# Mutating a Minibinder Against an Anti-Sigma Factor Antagonist

The target is an anti-sigma factor antagonist from Geodermatophilaceae.

Target sequence: MTATWTGPPPPELIFVTTERAAAGCRVSVVGEVDCSTAPRLTESIDAVLATGPAELVVDLAGVSFLDSAGLHALVTAHGRAEQQGIRMRVLVGTRAVLRPIQVTGLEAVLGVEYVEPGAGSPA

Starting binder sequence: SILEFYKSMFKKALKSIAKMLGIEISDDQADEIFDILINKYSVEEIEKQIKKYSDYDDDLKDSMRFLDRAFKNIKKLLNQ

Predicted starting complex, target first:
């Protein structure tokens, strides 16, 4: 285990997983997305975009907080997906994520879809 | 720039939160309020004020938490 959690899965800072499906790829995030963690999200999304899927789903149902750095990462990812013709959708399941997107006017831009708590991830 | 993005997000959030409180502010007014806050107030002072409003309404709570963190992120980039 490293002293930084830049590689191996440390307890509880941010956990990003990628799932491939027939229709596209899903990047799921657990934890808080802020200045210290947003680079991991960006790296995961960029890796997915490089594979050229038809669709990218960014699943934020497990996210407990999203700040301006997190918003920057999402907007940047959206722009990159658009330039490559990849449809990006953002799944949101908590007010702690939904409200930042709403108060900044980004809900329509990011294609946000609300997912009911407990229904966002397969068991 | 990332600083200008953070400033833009803060100002948009400020306008939206003000509207939730029944106060309509223009883009120019949001700019003026932002300049006052960044030059007059510390992150600790803003955090204290935000805590007061967070106790009033659950819808306001998450929006105010975002605003507080946005201010802190801007101050960090400005090295204030």
């Amino acid at each position: 285990m490293t002293a930084t959690w830049t590689g191996p899965p440390p307890p509880e800072l941010i956990f990003v997983t990628t799932e491939r499906a027939a229709a596209g790829c899903r990047v799921s995030v657990v934890g808080e997305v802020d200045c210290s963690t947003a680079p991991r999200l960006t790296e995961s999304i960029d890796a997915v975009l490089a594979t050229g899927p038809a669709e990218l789903v960014v699943d934020l149902a497990g996210v407990s907080f999203l700040d301006s750095a997190g918003l920057h990462a999402l907007v940047t990812a959206h722009g990159r997906a658009e330039q490559q013709g990849i449809r990006m959708r953002v799944l949101v399941g908590t007010r702690a994520v939904l409200r930042p997107i709403q108060v900044t006017g980004l809900e329509a831009v990011l294609g946000v879809e609300y997912v009911e708590p407990g229904a966002g991830s397969p068991a | 720039s990332i600083l200008e993005f953070y400033k833009s997000m803060f100002k948009k959030a400020l306008k939206s939160i003000a509207k939730m409180l029944g106060i309509e502010i223009s883009d120019d007014q949001a700019d003026e309020i932002f300049d006052i806050l960044i030059n007059k107030y510390s992150v600790e002072e803003i955090e204290k004020q935000i805590k007061k409003y967070s106790d009033y309404d659950d819808d306001l709570k998450d929006s105010m938490r975002f605003l507080d963190r946005a201010f802190k992120n801007i101050k960090k980039l400005l090295n204030q």

All structures and binding outcomes described here are computed predictions, and none has been measured experimentally.

## 1. Trial at positions 16, 58, 62 and 63

The binder mutations S16R, D58A, D62N and S63E score far below the starting design, which remains the template, the best design so far. The variant has no reliable binding pose. In the template, S16 on helix 1 hydrogen-bonds to the backbone of target V103, while D62 on helix 4 lies against target R95, A96 and R99. D58 and S63 only graze the target. Bulky or charged side chains at 16 and 63 may suit the nonpolar V103 poorly.

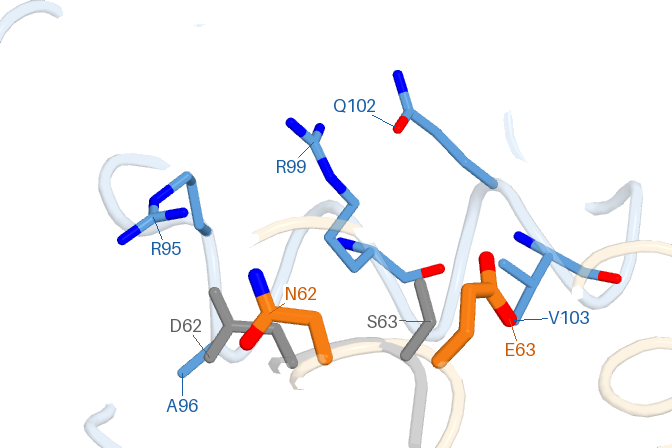
D62N and S63E, overlaid on the template's pose near target R95, A96, R99 and V103, with old side chains gray, new ones orange and target residues blue. Throughout, dashed lines are the polar contacts of just the one model drawn; the text goes by what most predictions agree on, which may be fewer bonds.

## 2. Trial at positions 6, 23, 24 and 68

With Y6H, I23Y, E24D and D68F, predicted binding is essentially unchanged, and the template is kept. Only position 6, on helix 1, contacts the target. Histidine preserves the tyrosine's packing on target S68 and A69 and adds a hydrogen bond to S68. Elsewhere, binder M9 and N73 gain contact with that serine, while M9 leaves target L71 and D62 leaves target A96. These gains and losses may cancel.

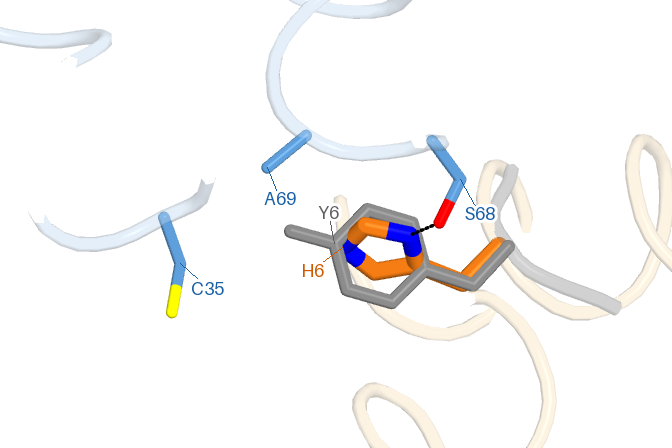
Y6H beside target C35, S68 and A69.

## 3. Trial at positions 12, 46, 52 and 58

The combination K12N, I46F, K52S and D58E scores level with the template and is not adopted. Binder K12, on helix 1, rests on target T104; asparagine does the same and also hydrogen-bonds to its backbone, without evident benefit. Positions 46 and 52 on helix 3 make no lasting contact, and position 58 only brushes target R95 with either acid.

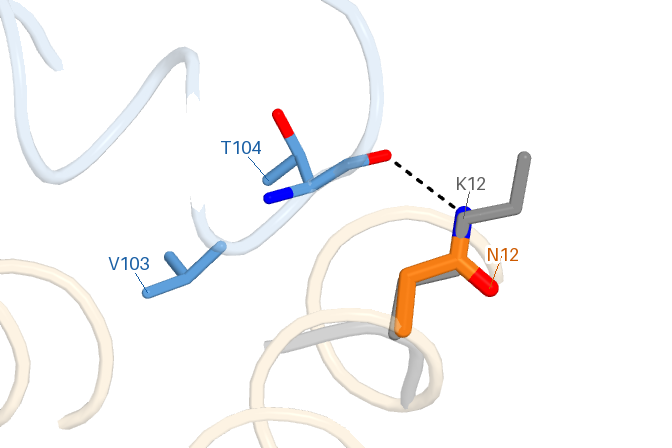
K12N beside target V103 and T104.

## 4. Trial at positions 5, 62, 63 and 69

F5N, D62N, S63N and R69I are predicted to destabilize the complex severely, so the template stands. No dependable pose emerges. Binder F5, on helix 1, normally covers target L71, H72 and V75, a largely nonpolar patch ill suited to asparagine. Binder R69, on helix 4, forms salt bridges with target D34 and D67, which isoleucine cannot do. Either loss could explain the result.

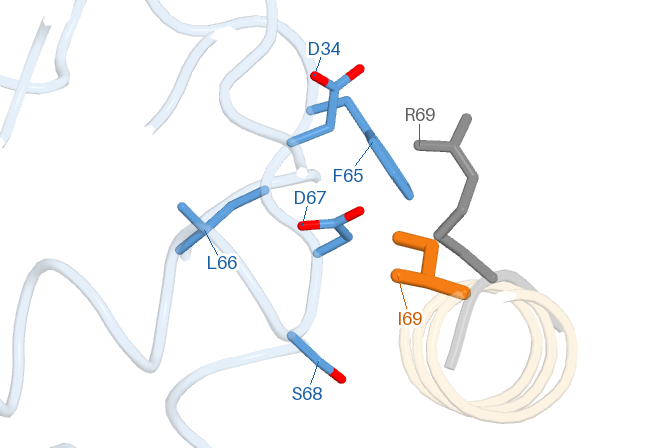
R69I, overlaid on the template's pose near target D34, F65 and D67.

## 5. Trial at positions 5, 59, 62 and 65

The predicted effect of F5D, D59N, D62N and R65K is strongly negative, and they are discarded. The binder's placement becomes uncertain. Aspartate at 5 would put a charge against target L71 and V75, while D59N removes the charge that pairs with target R95 and R99. Lysine at 65 could still pair with target E32, but lacks arginine's flat guanidinium group for packing on target F65.

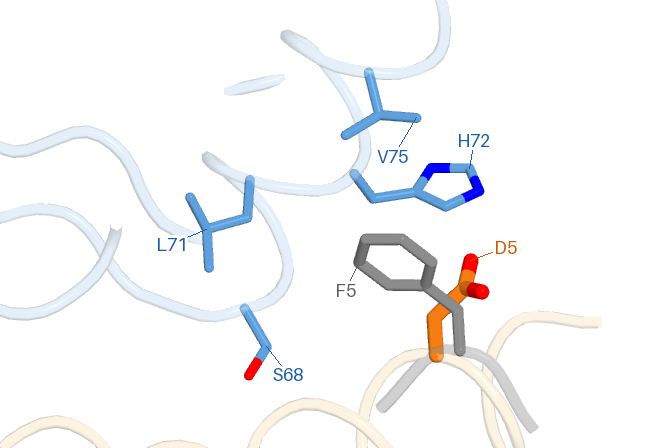
F5D, overlaid on the template's pose near target L71, H72 and V75.

## 6. Trial at positions 6, 9, 12 and 69

Y6E, M9L, K12R and R69Y together reduce predicted binding, and the template is retained. Helix 1 stays engaged: E6 hydrogen-bonds to target S68 but leaves A69, L9 adds S68 to methionine's contacts with target L71 and T104, and R12 bonds to the T104 backbone. On helix 4, however, Y69 keeps only the packing on target F65. The salt bridges to target D34 and D67 vanish, as does that between binder R65 and target E32. This lost charge pairing is the likeliest cause.

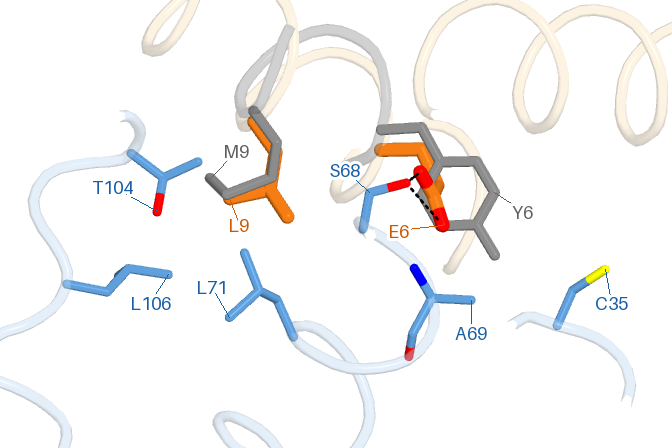
M9L and Y6E near target S68, A69, L71 and T104.

## 7. Trial at positions 5, 13, 16 and 58

A variant carrying F5Y, A13G, S16D and D58E falls far below the template and is dropped. It yields no trustworthy pose. Tyrosine brings a hydroxyl to the patch around target L71 and V75. Glycine tends to weaken helices and removes the methyl group resting on target V103, while D16 would put a charge beside that valine. D58E, present in the neutral trial 3, is the least suspect.

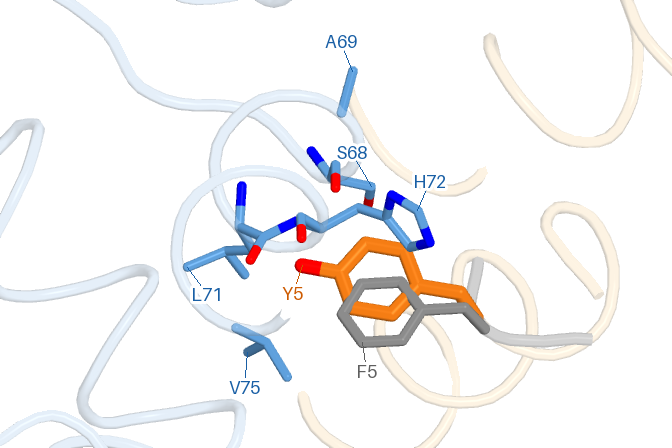
F5Y, overlaid on the template's pose near target L71, H72 and V75.

## 8. Trial at positions 2, 9, 59 and 66

Predicted binding drops sharply with I2V, M9Q, D59K and F66H, and none is kept. The complex has no well-defined arrangement. In the template, binder F66 on helix 4 nestles among target D67, S68, L71, P100 and T104, with binder M9 sharing L71 and T104. Making both more polar probably undermines this hydrophobic center. K59 would also face like charges in target R95 and R99, and V2 has less reach toward target H72.

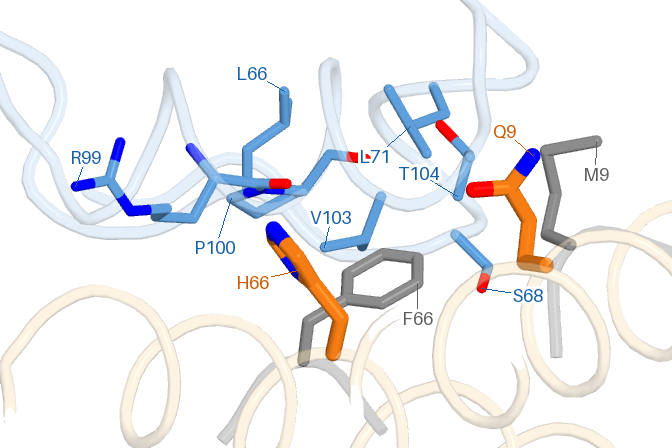
F66H and M9Q, overlaid on the template's pose near target S68, L71, P100 and T104.

## 9. Trial at positions 5, 6, 62 and 65

Introducing F5N, Y6M, D62Y and R65W has a large negative predicted effect, leaving the template in place. The variant cannot be positioned reliably. Helix 1 gives up the rings that cover target L71, H72 and V75 and target S68 and A69. Tryptophan at 65 cannot form the salt bridge to target E32, and tyrosine at 62 may crowd target A96.

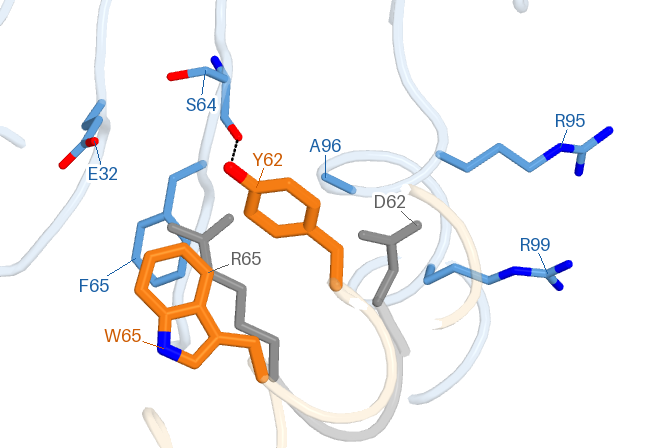
D62Y and R65W near target E32, F65, R95, A96 and R99.

## 10. Trial at positions 12, 58, 59 and 69

K12E, D58E, D59L and R69G are predicted to destabilize the complex greatly and are not carried forward. There is no credible pose to inspect. K12E reverses the charge beside target T104, but helix 4 offers the likelier explanation: L59 cannot pair with target R95 and R99, nor G69 with target D34 and D67.

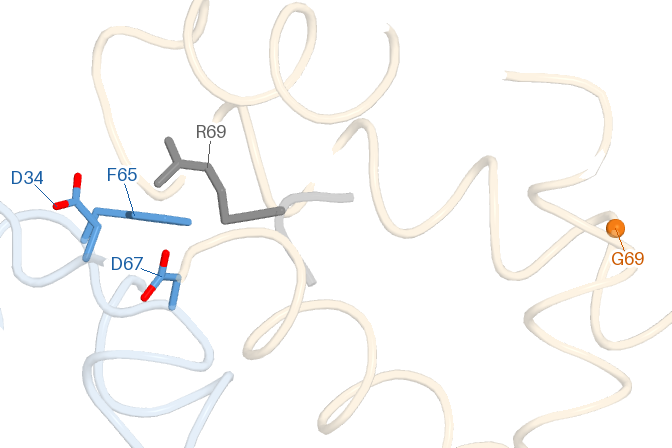
R69G, overlaid on the template's pose near target D34, F65 and D67.

## 11. Trial at positions 35, 46, 62 and 63

D35Q, I46F, D62V and S63L are predicted to stabilize the complex, and this variant becomes the template. Binder positions 35 and 46 lie off the interface. V62 gives up aspartate's contacts with target R95 and R99, keeps A96 and reaches P100. L63 packs against target R99 and V103, which serine scarcely reached. Better coverage of this nonpolar surface plausibly contributes, though no mutation is tested alone.

Helix 1 also adjusts. M9 exchanges target L71 for S68 and L106, and K12 bonds to the target T104 backbone. A13 loses contact with target V103, and S16 loses its hydrogen bond there.

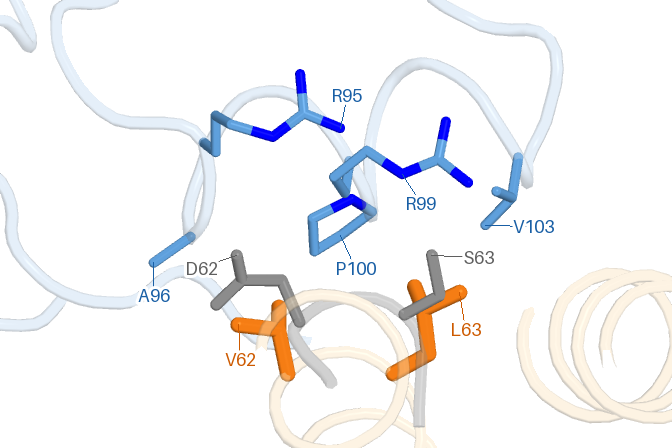
D62V and S63L against target A96, R99, P100 and V103.

## 12. Trial at positions 5, 16, 63 and 66

The set F5L, S16D, L63F and F66Y scores far below the new template and is rejected. Its pose is unresolved. Leucine offers less surface to target L71, H72 and V75, and D16 again brings charge to target V103. Phenylalanine at 63 may fit poorly between target R99 and V103, while Y66 would have to accommodate a hydroxyl near target L71 and P100. Even conservative substitutions may be costly in combination.

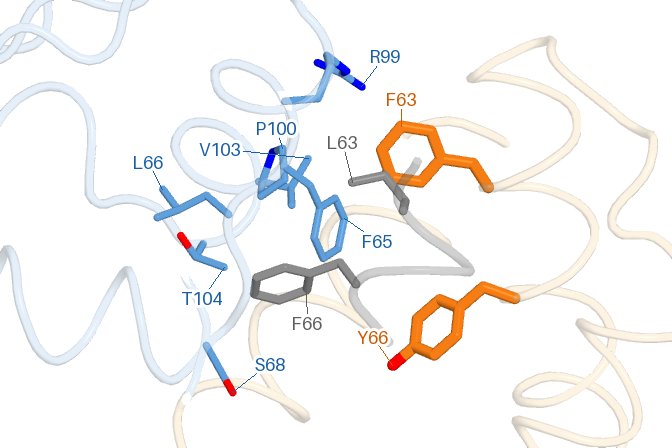
F66Y and L63F, overlaid on the template's pose near target R99, P100, V103 and T104.

## 13. Trial at positions 2, 6, 9 and 73

With I2N, Y6L, M9W and N73H, predicted binding is greatly reduced, so the template holds. W9 keeps methionine's contacts and spreads onto target L71, H72 and V75, precisely the residues that binder F5 now loses. The tryptophan appears to displace a useful ring. N2 still touches target H72, but L6 loses target A69. H73, on helix 4, touches A69 and keeps the hydrogen bond to target S68 while losing the one to D67.

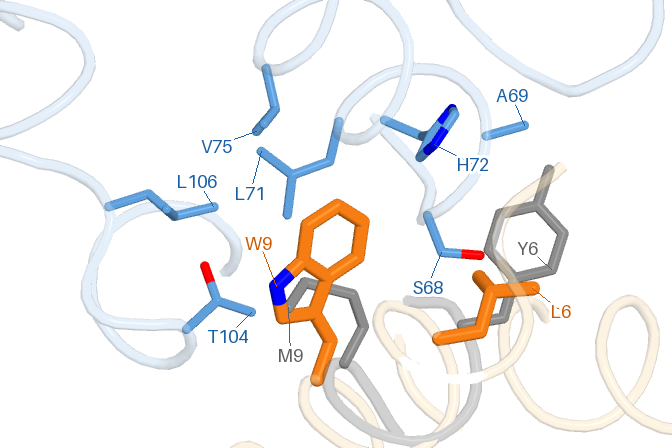
M9W and Y6L near target S68, A69, L71, H72 and V75.

## 14. Trial at positions 6, 16, 18 and 55

The predicted effect of Y6H, S16A, A18L and D55T is positive, and all are carried into the template. H6 adds a hydrogen bond to target S68 while preserving the packing on S68 and A69. A16 rests on target V103 as serine did, and binder L63 now reaches target P100. Positions 18 and 55 make no lasting contact. Y6H also appeared in the neutral trial 2, so it may not account for the gain. Alanine could help by favoring the helix and replacing a hydroxyl that no longer bonds to the target.

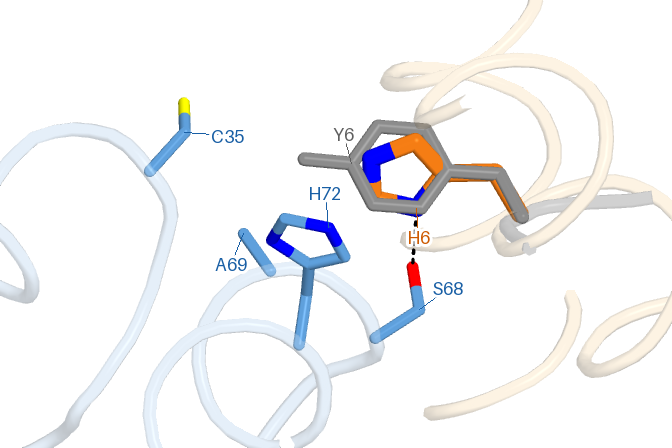
Y6H beside target S68, A69 and H72.

## 15. Trial at positions 9, 59, 65 and 73

M9V, D59Q, R65A and N73L score far below the template, which is retained. No convincing pose is found. Valine is probably too short to span target S68, T104 and L106 as methionine does. The other mutations remove polar links along helix 4: from D59 to target R95 and R99, from R65 to target E32, and from N73 to target D67 and S68.

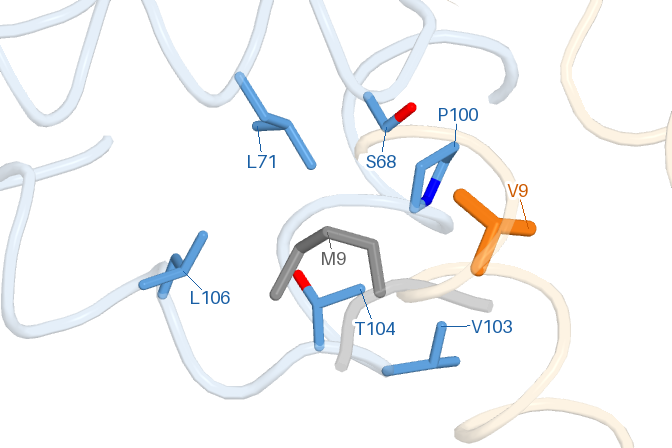
M9V, overlaid on the template's pose near target S68, T104 and L106.

## 16. Trial at positions 8, 38, 58 and 62

S8I, I38V, D58E and V62N leave predicted binding about the same and are not adopted. Only position 62 contacts the target, where asparagine keeps A96 but loses P100. Valine therefore seems dispensable, which hints that L63 mattered more in trial 11. It also suggests that the losses in trials 1, 4 and 5 arose from mutations other than D62N.

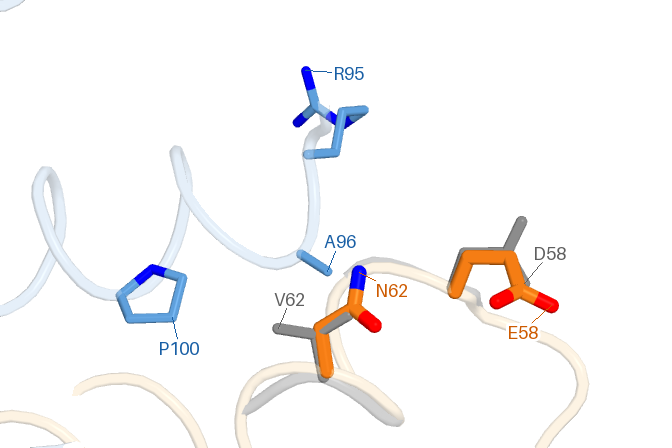
V62N and D58E near target R95, A96 and P100.

## 17. Trial at positions 41, 47, 62 and 69

Y41V, E47K, V62D and R69H are predicted to destabilize the complex, and the template is unchanged. Positions 41 and 47 are off the interface, and D62 loses target P100, as N62 did without evident cost. Position 69 is thus the likelier cause. Histidine still packs on target F65 and D67 and hydrogen-bonds to D67, but, being shorter and mostly neutral, forfeits arginine's salt bridges to target E32, D34 and D67.

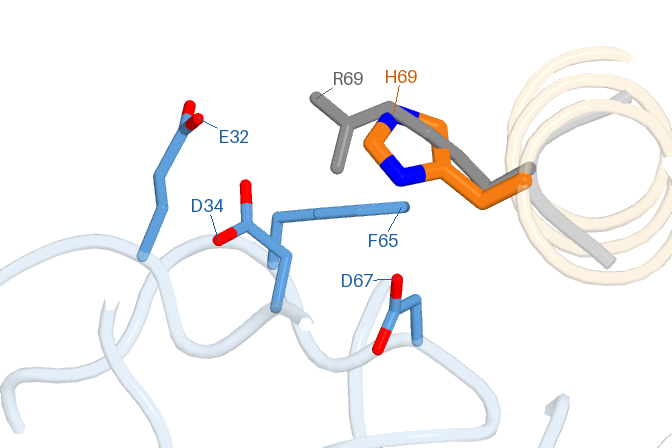
R69H near target E32, D34, F65 and D67.

## What the predictions favor

The best design comes from trial 14. It carries Y6H, S16A, A18L, D35Q, I46F, D55T, D62V and S63L, scores above the starting design and has a confidently predicted interface.

Final binder sequence: SILEFHKSMFKKALKAILKMLGIEISDDQADEIFQILINKYSVEEFEKQIKKYSTYDDDLKVLMRFLDRAFKNIKKLLNQ

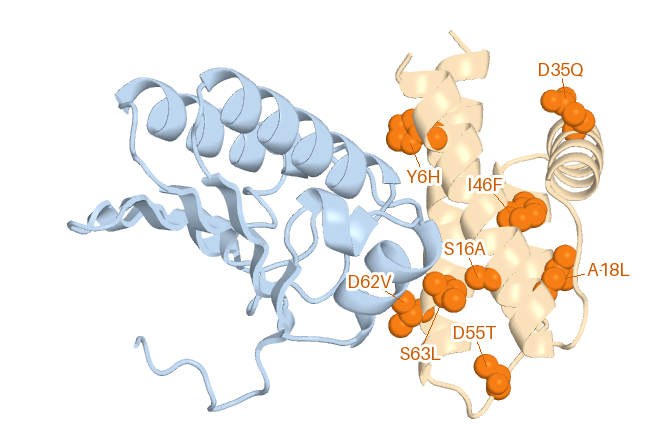
The final complex, with the target pale blue, the binder pale orange and side chains that differ from the start as orange spheres.

Because mutations always came in groups, preferences at single positions are inferences. The predictions favor a hydrophobic center built from helices 1 and 4: binder F5 on target L71, H72 and V75, F66 between target L71, P100 and T104, and a flexible M9 reaching target T104 and L106. Leucine at 63 and a small, uncharged residue at 16 suit target V103.

Around this center, they favor complementary charges, with binder D59 facing target R95 and R99, and binder R65 and R69 facing the acidic group of target E32, D34 and D67. Binder H6 and N73 supply hydrogen bonds to target S68. Positions 12, 58 and 62 appear more permissive.

The changes to avoid are those that accompanied weaker predicted binding: replacing either central phenylalanine, crowding F5 with a bulky residue at 9, placing charge at 16, and removing the salt bridges of helix 4.